The target is the NIF system FeS cluster assembly NifU C-terminal domain-containing protein from Sphingobium.

Target sequence: MDDAVLGVLRPLINGDGLDLEVRRFDPMSGTLNLRLFDGKDPCTVCRMSADLLAEIALPIARKVDPRVRRITIEDDRPEDGR

Starting antibody Fv, numbered sequentially along each chain: VH: EVQLVESGGGLIQPGGSLRLSCVVSGFKYGFLFMSWIRQAPGKGLEWVSVIVGFRNTHYADSVKGRFTISRDSSQNTLYLQMNSLRAEDTAVYYCARNYLDDSAWGQGTLVTVSS VL: DIQMTQSPSPLSASVGDRVTITCQASQDIVLYLNWYQQKPGKAPKLLIHDTSNLQAGVPSRFSGSGSGTDFTFTISSLQPEDIATYYCQQQNVLAWTFGGGTKVEIK

All structures and binding outcomes here are computed predictions, not experimental measurements.

## Variant 1: VH R55N + VL Y32H

VH R55 salt-bridges to target D16 and hydrogen-bonds to the backbone of G15, D16 and D41, while VL Y32 rests against target K63. The binder with both changes is predicted to fall far short of the starting design, which remains the incumbent. No reliable pose emerges. Asparagine is probably too short to span those target loops and offers the aspartates no charge, though the histidine may also hurt.

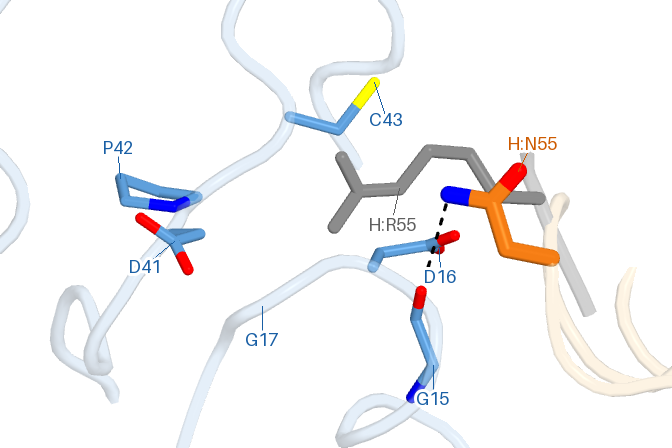
VH R55N, with the old side chain gray, the new one orange, and target G15, D16, D41 and C43 blue. Dashes in these pictures mark polar contacts in a single prediction; the description keeps to bonds found in a majority of the models.

## Variant 2: VH G53T + VH F54V

VH G53 grazes target D16 and M48, and VH F54 lies against target D16, C46, R47 and M48. Grafting these changes onto the incumbent greatly loosens its predicted grip. The pose is again uncertain, but adjacent beta-branched residues may distort CDR-H2, and valine cannot cover what the ring does.

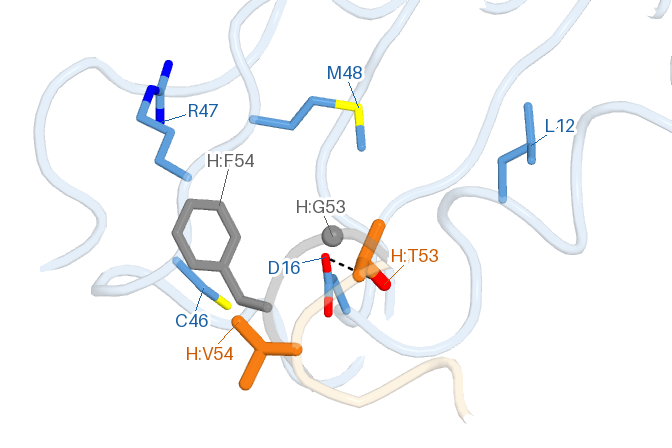
VH G53T + VH F54V beside target D16, C46, R47 and M48.

## Variant 3: VH Y99F + VL L94F

VH Y99 touches target I60, whereas VL L94 has no consistent partner. Versus the incumbent, this variant is predicted to be the stronger binder, and both changes carry forward.

VH F99 now meets target I56 as well as I60, and VL F94 reaches target P11. CDR-H2 contacts shift too, with VH R55 gaining a salt bridge to target D41 but letting go of G15. Shedding a hydroxyl plausibly suits the isoleucines, and aromatic rings sit well on proline, so either change could be responsible.

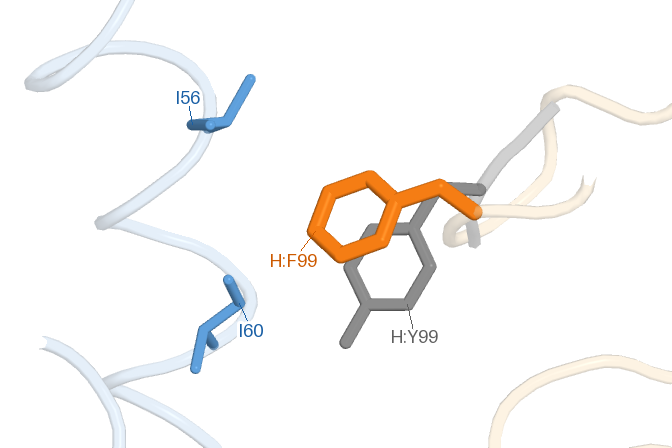
VH Y99F beside target I56 and I60.

## Variant 4: VH L32F + VH L100Q

In the incumbent, VH L32 makes no lasting contact and VH L100 leans on target P59. The binder with this pair roughly matches the incumbent in predicted binding, so neither change is kept. VH F32 reaches target M48 and I56, and VH Q100 adds a hydrogen bond to target K63. Contacts lost at VH F54 and VL V30 may offset those gains.

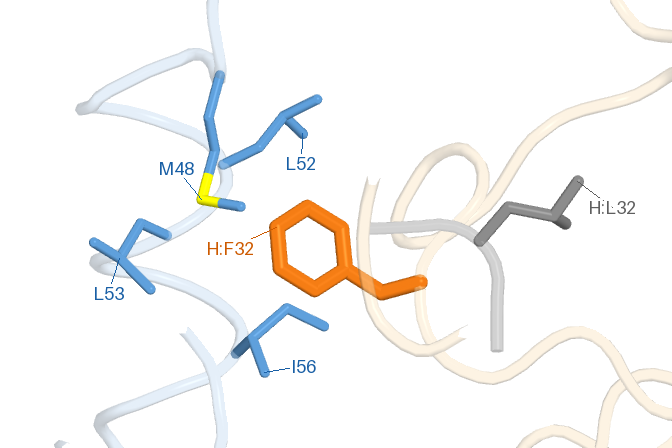
VH L32F among target M48, L52, L53 and I56.

## Variant 5: VL V30L + VL Y32F

Both CDR-L1 residues touch target K63 and V64, and VL Y32 also contacts target I60, hydrogen-bonding to its backbone. Adding these changes leaves the predicted grip about the same, and the incumbent stays. VL F32 gives up the hydrogen bond and target V64 but gains V8, while VL L30 only brushes the surface. The exchange may simply be even.

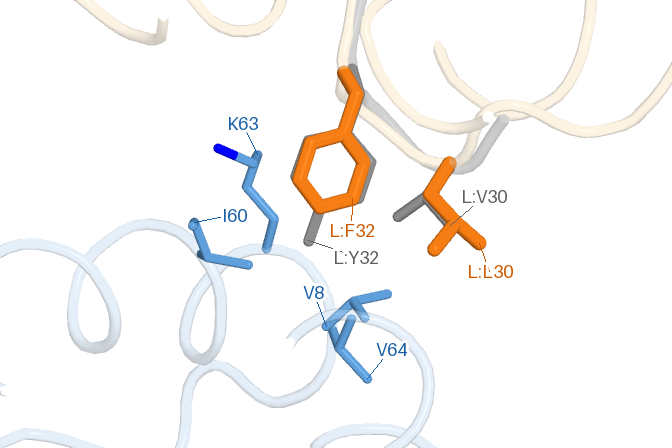
VL V30L + VL Y32F near target V8, I60, K63 and V64.

## Variant 6: VH T57I + VL F94L

VH T57 has no regular target contact, and VL F94 sits on target P11. Against the incumbent, this variant is predicted to bind far more weakly. VL L94 scarcely reaches the proline, and VH N56 loses hydrogen bonds to target L12 and D16. Losing the ring may matter, but VH I57, though itself out of contact, could also unsettle its neighbor.

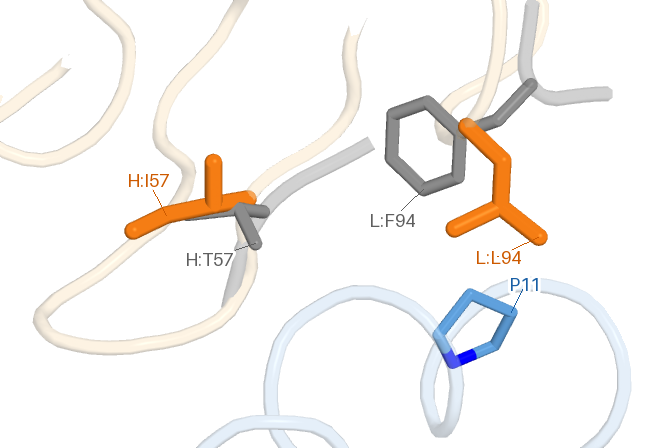
VH T57I + VL F94L, shown with target P11.

## Variant 7: VH N56L + VL D50Y

VH N56 hydrogen-bonds to the backbone of target P11 and L12, and VL D50 pairs with the charge of target K63. The binder with these changes is predicted to underperform the incumbent badly. There is no trustworthy pose to inspect, but leucine cannot make the amide's hydrogen bonds, nor tyrosine the salt bridge, and either loss could be costly.

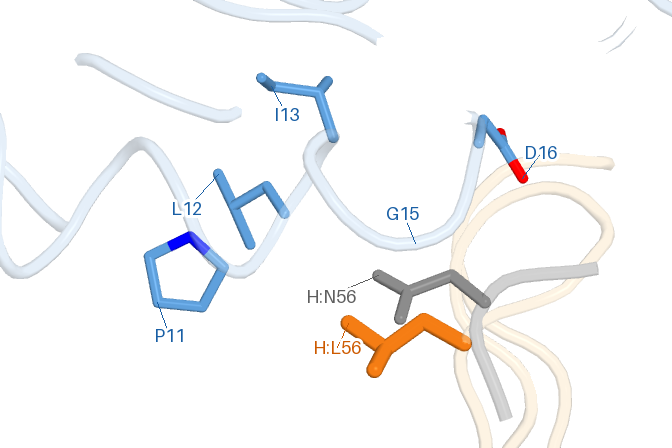
VH N56L beside target P11, L12, G15 and D16.

## Variant 8: VH N56Y + VL L31Q

Besides its hydrogen bonds, VH N56 fits against target G15; VL L31 touches target K63. Putting this pair into the incumbent sharply weakens its modelled hold, and no dependable pose is found. Tyrosine is probably too bulky so near the target backbone, although the glutamine's share is unknown.

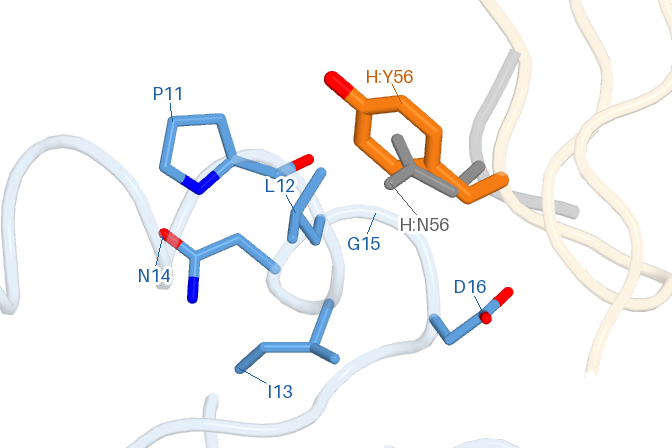
VH N56Y laid onto the earlier design's pose, beside target P11 through D16.

## Variant 9: VH F31A + VH N56G

VH F31 has no stable contact, while VH N56 supplies the amide that holds target P11 and L12. Versus the incumbent, this variant is expected to be the weaker binder. VH A31 just grazes target L52, VH G56 only skims target G15 and D16, and VH R55 loses its salt bridge to target D41. Glycine likely avoids crowding but leaves the amide's hydrogen bonds unreplaced.

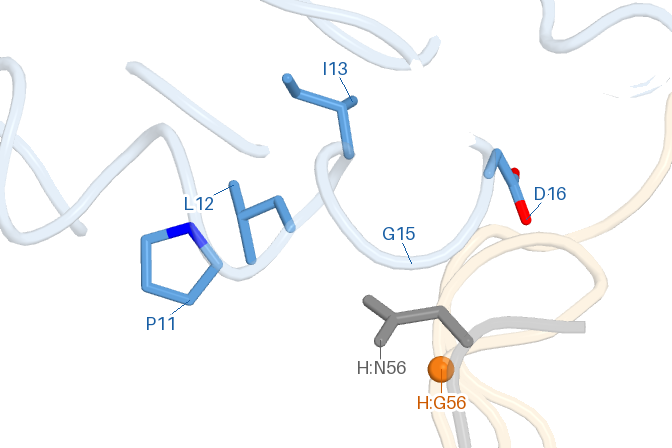
VH N56G near target P11, L12, G15 and D16.

## Variant 10: VL Y32F + VL N92L

VL Y32 contacts target I60, K63 and V64, with a hydrogen bond to the I60 backbone, and VL N92 hardly reaches target V8. The binder with both changes is predicted to outbind the incumbent and takes its place.

VL F32 loses the hydrogen bond but keeps all those neighbors and adds target V8, which VL L92 still only grazes. A less polar surface plausibly suits this largely hydrophobic patch. Since VL Y32F brings no net gain alongside VL V30L, the difference may lie in adding VL L92, keeping VL V30, or both.

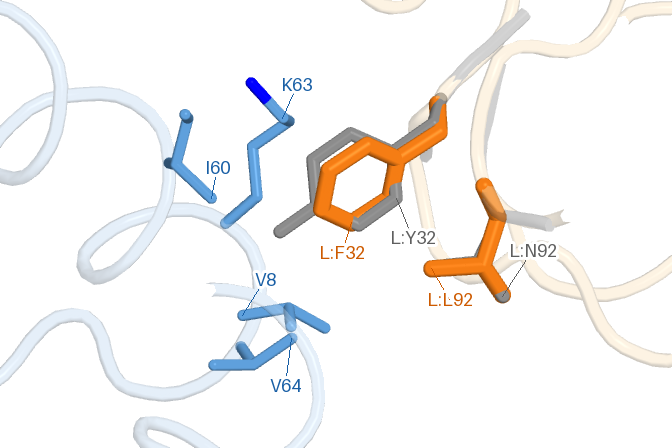
VL Y32F + VL N92L facing target V8, I60, K63 and V64.

## Variant 11: VL F94L + VL W96Y

VL F94 now touches target P11 only lightly, and VL W96 makes no persistent contact. Grafting these changes onto the incumbent loosens its predicted grip. Neither new residue engages the target steadily, VH F33 loses target L12 and I56, and VH R55 loses its bridge to target D41. The original CDR-L3 rings may help by bracing the VH loops.

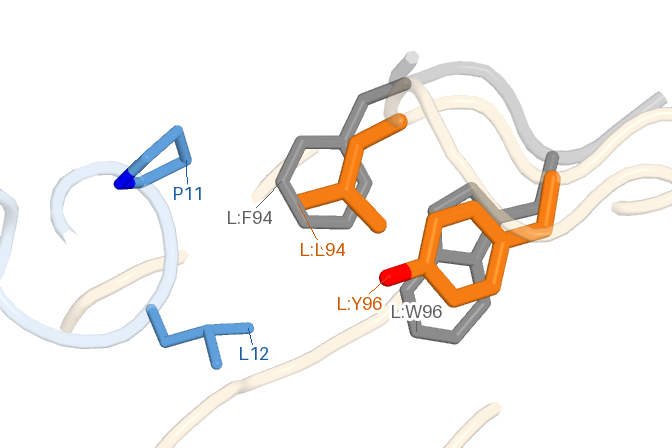
VL F94L + VL W96Y, shown with target P11 and L12.

## Variant 12: VH Y29W + VL F94V

VH Y29 lies across target L52, E55 and I56, and VL F94 skirts target P11. Compared with the incumbent, this variant is predicted to bind less well. VH W29 keeps the same partners, but VL V94 falls out of steady contact and CDR-L1 loses some packing. That hints again at a role for the VL F94 ring, without clearing the tryptophan.

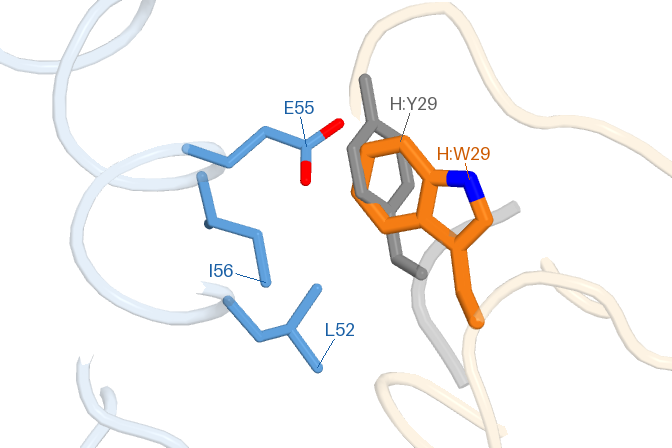
VH Y29W against target L52, E55 and I56.

## Variant 13: VH Y29H + VH N56V

These changes replace the tyrosine on target L52, E55 and I56 and the asparagine bonded to target P11 and L12. The resulting binder is predicted to trail the incumbent by a wide margin. VH H29 retains only target L52, and VH V56 touches target G15 and D16 without hydrogen bonding. Reduced helix coverage and the missing amide probably both contribute.

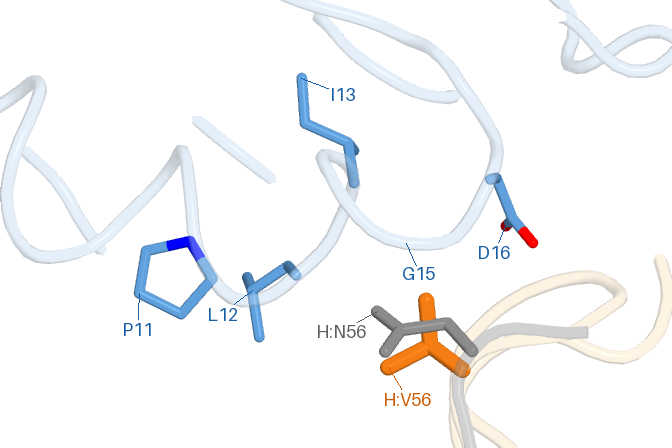
VH N56V next to target P11, L12, G15 and D16.

## Variant 14: VH F54G + VL F32N

VH F54 covers target D16 and the C46 to M48 loop, while VL F32 spans target V8, I60, K63 and V64. Making both changes greatly weakens the incumbent's computed hold. VH G54 is left almost out of contact, and VL N32 keeps only target K63. The likely cost is lost aromatic packing at separate patches.

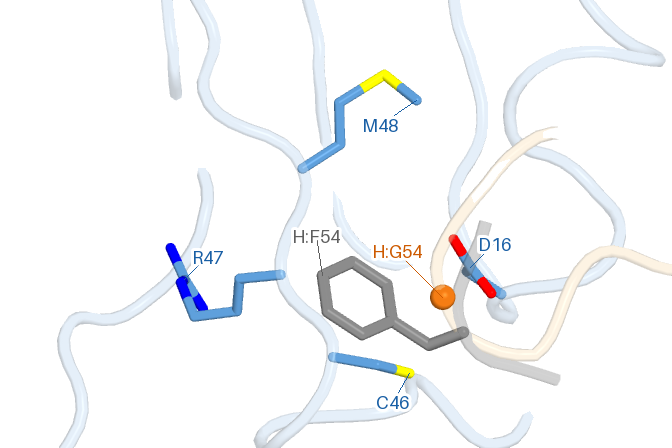
VH F54G beside target D16, C46, R47 and M48.

## Variant 15: VH F54L + VH L100V

VH F54 adds a backbone hydrogen bond with target D16 to its loop packing, and VH L100 touches target I56 and P59. Versus the incumbent, this variant is predicted to be much the weaker binder. VH L54 holds only target C46, and VH V100 only target P59. Hydrophobicity alone seems insufficient when the side chains lose reach.

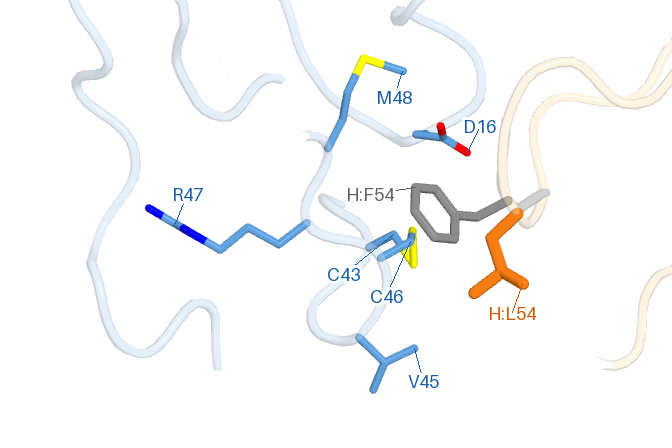
VH F54L near target D16, C43, C46, R47 and M48.

## The final design

The best design is variant 10, carrying VH Y99F + VL Y32F + VL N92L + VL L94F. It is predicted to bind far better than the start, with a confidently modelled interface.

Final sequence: VH: EVQLVESGGGLIQPGGSLRLSCVVSGFKYGFLFMSWIRQAPGKGLEWVSVIVGFRNTHYADSVKGRFTISRDSSQNTLYLQMNSLRAEDTAVYYCARNFLDDSAWGQGTLVTVSS VL: DIQMTQSPSPLSASVGDRVTITCQASQDIVLFLNWYQQKPGKAPKLLIHDTSNLQAGVPSRFSGSGSGTDFTFTISSLQPEDIATYYCQQQLVFAWTFGGGTKVEIK

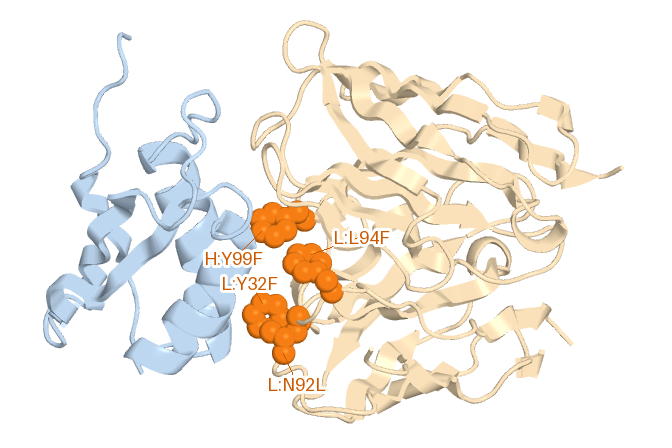
The final complex, with the target pale blue, the binder pale orange and the side chains that differ from the start as orange spheres.

## What the target wants

Because every change comes paired, the preferences of single positions are inferred. At the target's loops, the predictions favor an intact CDR-H2: a broad ring at VH 54 against target C46 to M48, a long cation at VH 55 reaching target D16 and D41, and a small amide at VH 56 for the backbone of target P11 and L12.

On the helices they favor mostly nonpolar coverage. VH Y29, VH F33, VH F99 and VH L100 gather around target I56, VL F32 lies between target V8, I60 and V64, and VL D50 answers the charge of target K63. At the margin, the favored combination has leucine at VL 92 and phenylalanine at VL 94, despite their light contacts.

The predictions argue against shrinking the aromatic side chains, trading the polar anchors of CDR-H2 for shorter or greasier residues, and assuming that an extra contact means tighter binding.